User: A phenylalanine sits in a loop at this site on acyl-protein thioesterase 1 from Fibularhizoctonia psychrophila. How does my nanobody meet it?

Target: MEAVSKHSATIVFVHGLGDSGFGMKHIAETFQANPALKHIKWVLPHAPGRAVTANRGKAMPAWFDVVEFGSTDKEDETGMLETVSYLNGLIEKEVGAGVPPERVVLGGFSQGGAMTLLTGLTNERRLGGLVVLSGRLPLLNKFKSVTAPHSARMPIFWGHGTSDAMITYQRADESVDFLTKELGFSRSAGAVTGLEFHPYAHMGHSTSPQELTDLAAWLKRVVPDARASCDAIQLDPRTDDWLR

Starting nanobody: QVQLQESGGGLVQAGGSLRLSCAASGGTSSILAMGWFRQAPGKEREFVAASDWYKDRTYYADSVRGRFTISRDNAKNTVYLEMNSLKPEDTAVYYCAATKYLLEDASSEEEYDFWGQGTQVTVSS

Expert: The structures and binding outcomes here are all computed, not measured. With each chain numbered sequentially, that residue is target Phe69, touched by binder Leu32 in CDR1 and Leu102 in CDR3. Each trial edits the parent, the best design so far.

User: What does Tyr101Asp do to recognition of the target?

Expert: Predicted recognition suffers badly. This CDR3 tyrosine rests against target Ala54, Asn55 and Arg56, and with aspartate no reliable pose emerges. A charge complementary to the arginine apparently cannot replace the ring's packing.

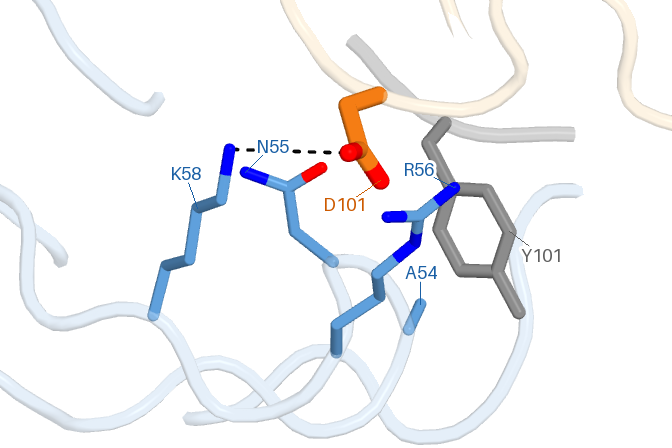
Tyr101Asp, with the old side chain gray, the new one orange, and target Ala54, Asn55, Arg56 and Lys58 blue. These views use one predicted model apiece and draw its polar contacts as dashes; a bond that most other predictions lack is treated as absent in the text.

User: Is the Leu102Ile variant a stronger binder?

Expert: No, it is predicted to be weaker. Isoleucine keeps leucine's contacts with target Asn55, Met60 and Phe69 and adds Leu17. But the pose moves, parting binder Leu32 from target Phe69 and binder Trp53 from target Ala165. Branching nearer the backbone may fit poorly here.

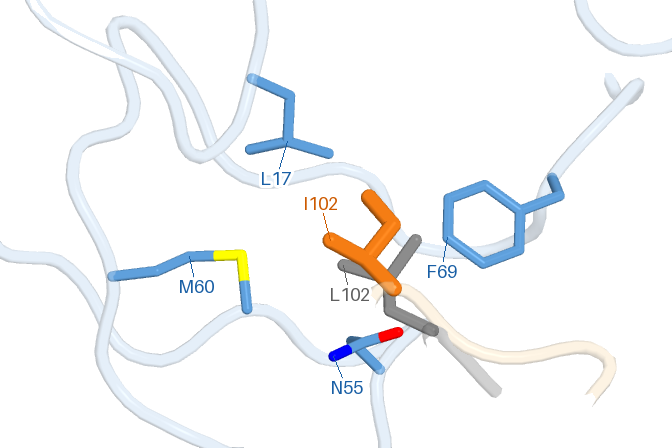
Leu102Ile beside target Leu17, Asn55, Met60 and Phe69.

User: How does binding shift, if at all, with Ser29Phe and Glu104Phe?

Expert: Modelled binding shifts downward. In CDR3, Glu104's salt bridge to target Lys58 gives way to a ring grazing target Ala59. In CDR1, position 29 loses its faint touch on target Phe69 and Gly70. The pose moves, and neither ring finds a real partner.

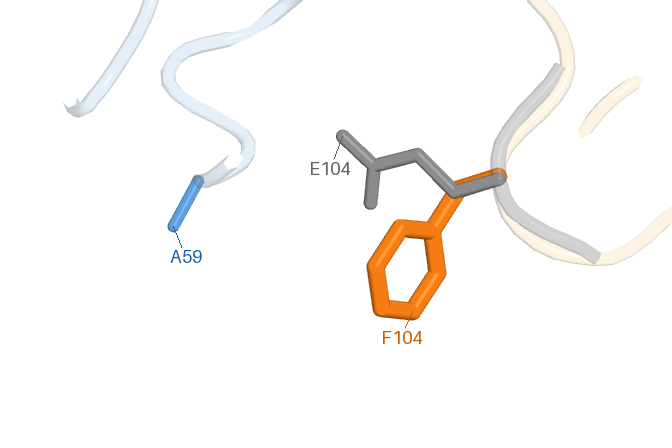
Glu104Phe near target Ala59, with the old binder laid onto the new pose.

User: How do Ser29Tyr and Leu32Tyr affect the thermodynamic favourability of binding?

Expert: It falls sharply in the prediction. Binder Tyr29 finds no lasting contact, Tyr32 meets target Phe69 and Met166 as leucine does, and binder Asp56 leaves target Gly204. Crowding is plausible, but either edit could be responsible.

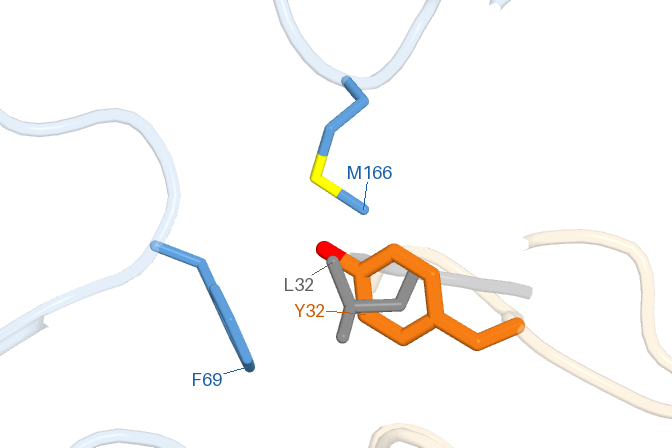
Leu32Tyr beside target Phe69 and Met166.

User: What is the effect of Ser29Thr with Leu102Asp on recognition?

Expert: Recognition is expected to suffer greatly, and the binder cannot be placed with confidence. Putting a charge where leucine meets target Met60 and Phe69 is the likely cost, though this trial does not separate the edits.

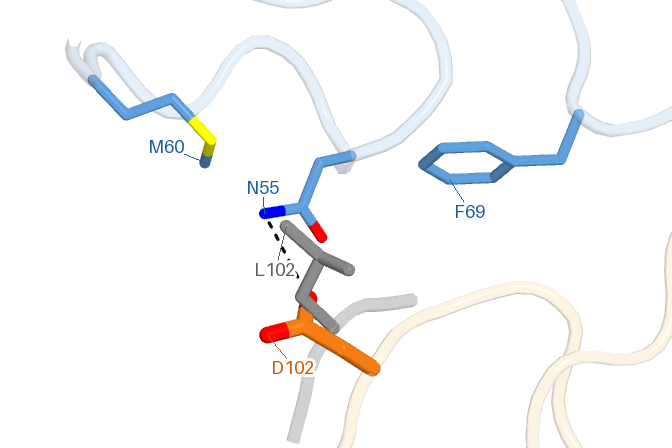
Leu102Asp with target Asn55, Met60 and Phe69.

User: Does Leu32Ile make a stronger binder?

Expert: Yes, stronger by prediction, and it becomes the parent. Isoleucine lies against the same target Phe69 and Met166, while binder Asp56 loses its hydrogen bond to the backbone of target Gly204. These contacts do not explain the gain.

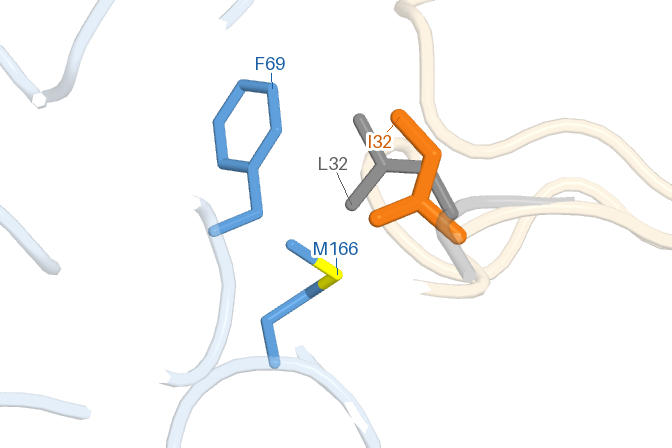
Leu32Ile beside target Phe69 and Met166.

User: Does binding shift with Glu104Gln?

Expert: Computed binding shifts downward. Glutamine touches target Lys58 and hydrogen-bonds to the backbone of target Ala59, but cannot form the salt bridge. The pose also moves, costing CDR2 contacts with target Leu17, Gly204 and Ser206. The negative charge seems to matter.

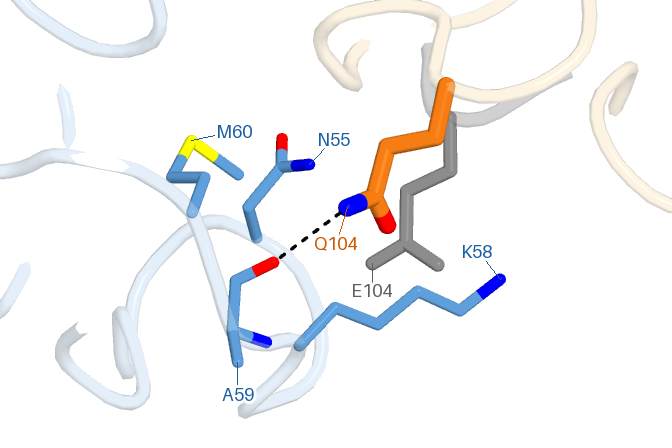
Glu104Gln near target Asn55, Lys58, Ala59 and Met60, with the old binder laid onto the new pose.

User: Is binding more or less favourable with Leu102Asn?

Expert: Predicted favourability drops steeply, leaving no dependable pose. Asparagine is close to leucine in size, so its polarity probably clashes with the greasy surface of target Met60 and Phe69.

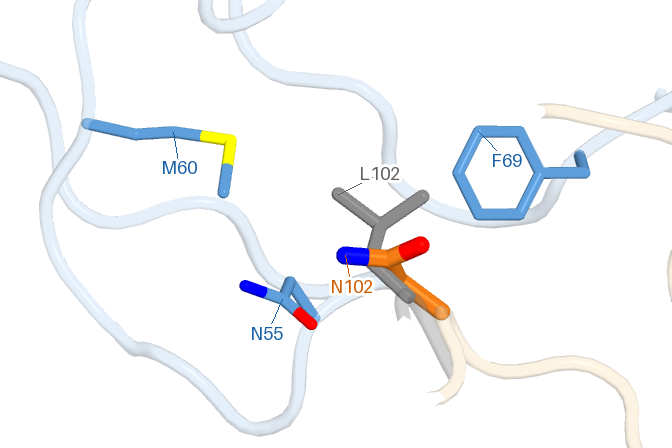
Leu102Asn with target Asn55, Met60 and Phe69.

User: How well is the target recognised after Ile32Val and Leu102Tyr?

Expert: Modelled recognition improves, and both edits pass into the parent. Valine keeps target Phe69 and Met166. Tyrosine covers the same residues as leucine, while its backbone hydrogen bond moves from target Asn55 to the backbone of Ala54. Binder Trp53 and Tyr54 also gain target Met166 and Phe69, respectively. This trial alone credits neither edit.

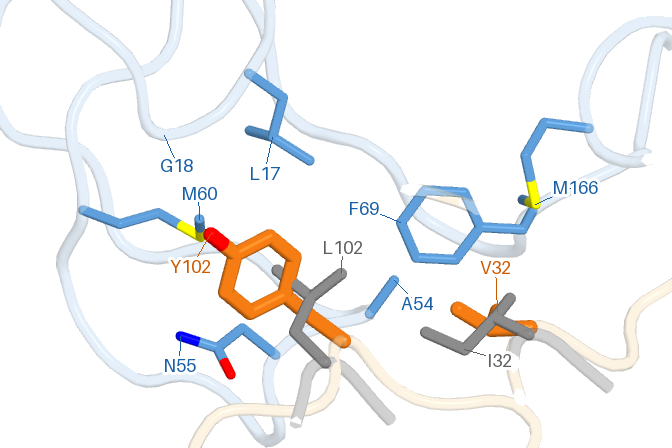
Leu102Tyr and Ile32Val among target Ala54, Asn55, Met60, Phe69 and Met166.

User: Is the Tyr102Lys variant stronger?

Expert: No, it is predicted to be far weaker, with no convincing pose. The patch under the ring, target Met60 and Phe69, appears to reject positive charge too.

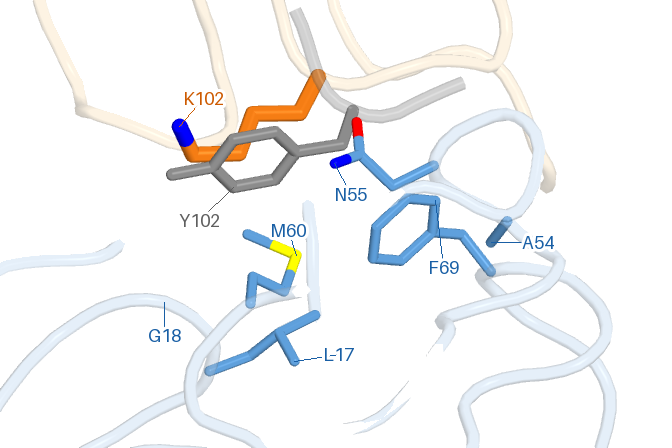
Tyr102Lys with target Ala54, Asn55, Met60 and Phe69.

User: Which way, if any, does Tyr102Leu shift binding?

Expert: Predicted binding hardly shifts, so the parent keeps tyrosine. Leucine covers the same patch and restores the backbone hydrogen bond to target Asn55. That suggests Ile32Val supplies most of the earlier pair's gain.

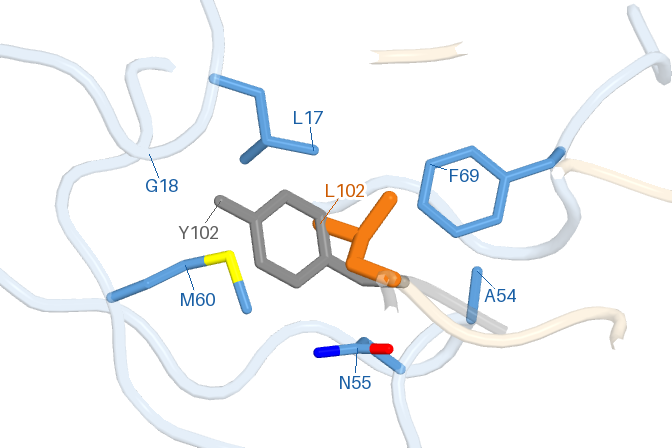
Tyr102Leu beside target Ala54, Asn55, Met60 and Phe69.

User: What happens to favourability with Ser30Leu, Trp53Tyr and Tyr54Phe?

Expert: Computed favourability goes up, and all three are carried forward. In CDR1, position 30 trades a hydrogen bond to target Glu68 for packing against Phe69, Gly70 and Met166. In CDR2, Tyr53 keeps tryptophan's hold on target Ala165 and Met166. Binder Phe54 gives up a hydrogen bond to the backbone of target Leu17 but still lies against Leu17, Phe69, Met166 and His205. Fuller nonpolar coverage may outweigh the lost bonds, though no edit is isolated.

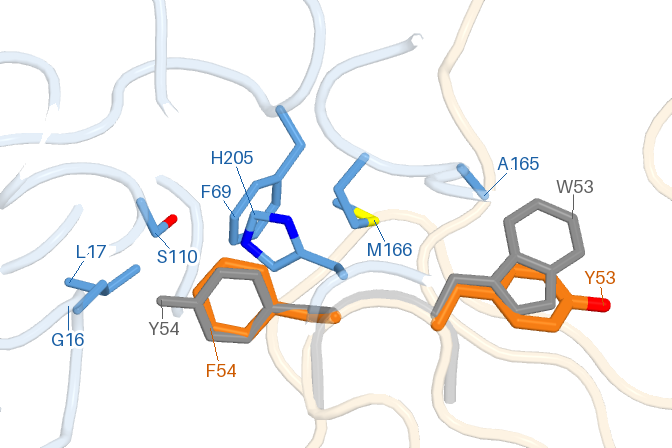
Tyr54Phe and Trp53Tyr among target Leu17, Phe69, Ala165, Met166 and His205.

User: On this parent, how does Tyr102Leu affect recognition?

Expert: Predicted recognition looks essentially the same, and tyrosine stays. Leucine again covers target Asn55, Met60 and Phe69. Binder Phe54 loses target Phe69 and His205, while binder Tyr101 regains target Asn55, perhaps in compensation.

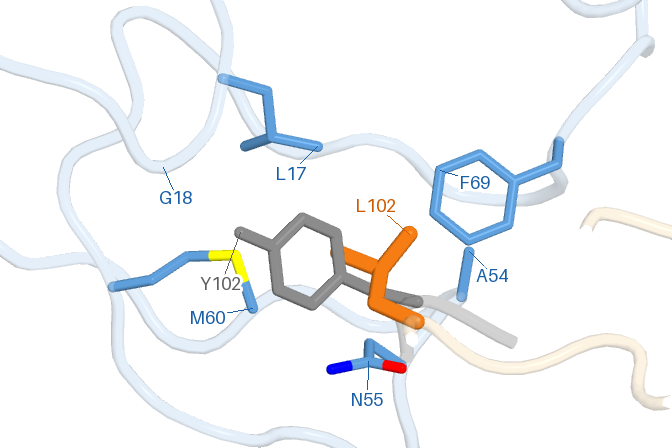
Tyr102Leu with target Ala54, Asn55, Met60 and Phe69.

User: Do Tyr53Arg and Asp56Glu give a stronger binder?

Expert: No, a much weaker one by prediction, without a trustworthy pose. Arginine brings charge to target Ala165 and Met166, and glutamate may be too long for aspartate's place against target Gly204 and Ser206. Either could be the cause.

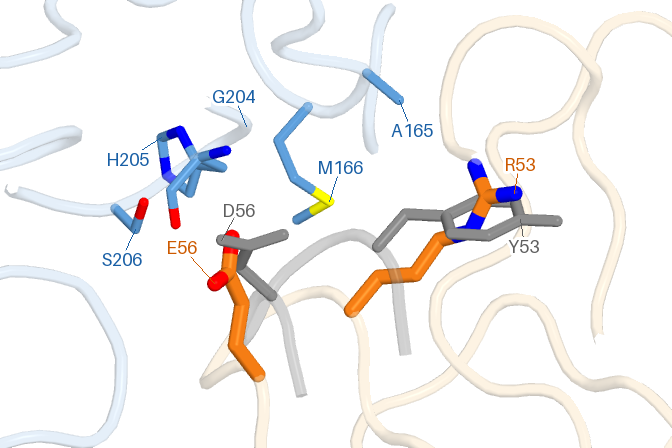
Asp56Glu and Tyr53Arg with target Ala165, Met166, Gly204, His205 and Ser206.

User: Which design is best overall?

Expert: The one carrying Ser30Leu, Leu32Val, Trp53Tyr, Tyr54Phe and Leu102Tyr. It is predicted to bind far better than the start, with a confidently modelled interface.

Its sequence: QVQLQESGGGLVQAGGSLRLSCAASGGTSLIVAMGWFRQAPGKEREFVAASDYFKDRTYYADSVRGRFTISRDNAKNTVYLEMNSLKPEDTAVYYCAATKYYLEDASSEEEYDFWGQGTQVTVSS

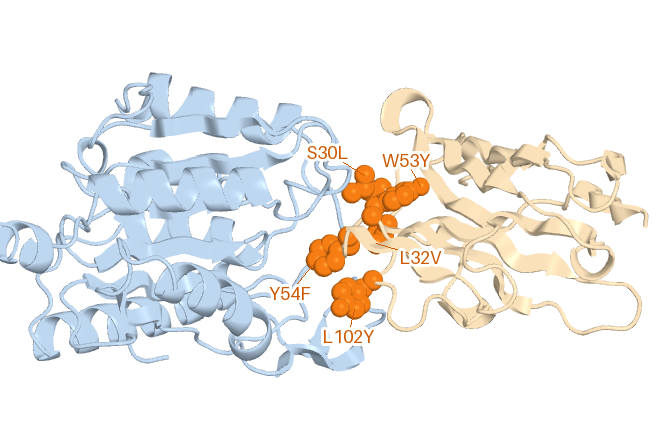
The whole complex, with the target pale blue, the binder pale orange and side chains that differ from the start as orange spheres.

User: What does this target want from a binder?

Expert: The predictions favour nonpolar cover over target Phe69 and Met166. That means a small branched side chain at binder position 32, along with Leu30, Tyr53 and Phe54, which are supported only as a group. Binder position 102 takes leucine or tyrosine about equally against target Met60 and Phe69.

Around that core, they favour keeping binder Tyr101 against target Ala54 and Arg56, and binder Glu104 paired with target Lys58. Binder Asp113 also forms a salt bridge with target Arg56, though no trial tests it.

They disfavour charge, a small polar side chain or isoleucine at 102, aspartate at 101, and a neutral residue at 104. On the weaker evidence of paired edits, they also argue against rings at 29 and 32, and Arg53 with Glu56.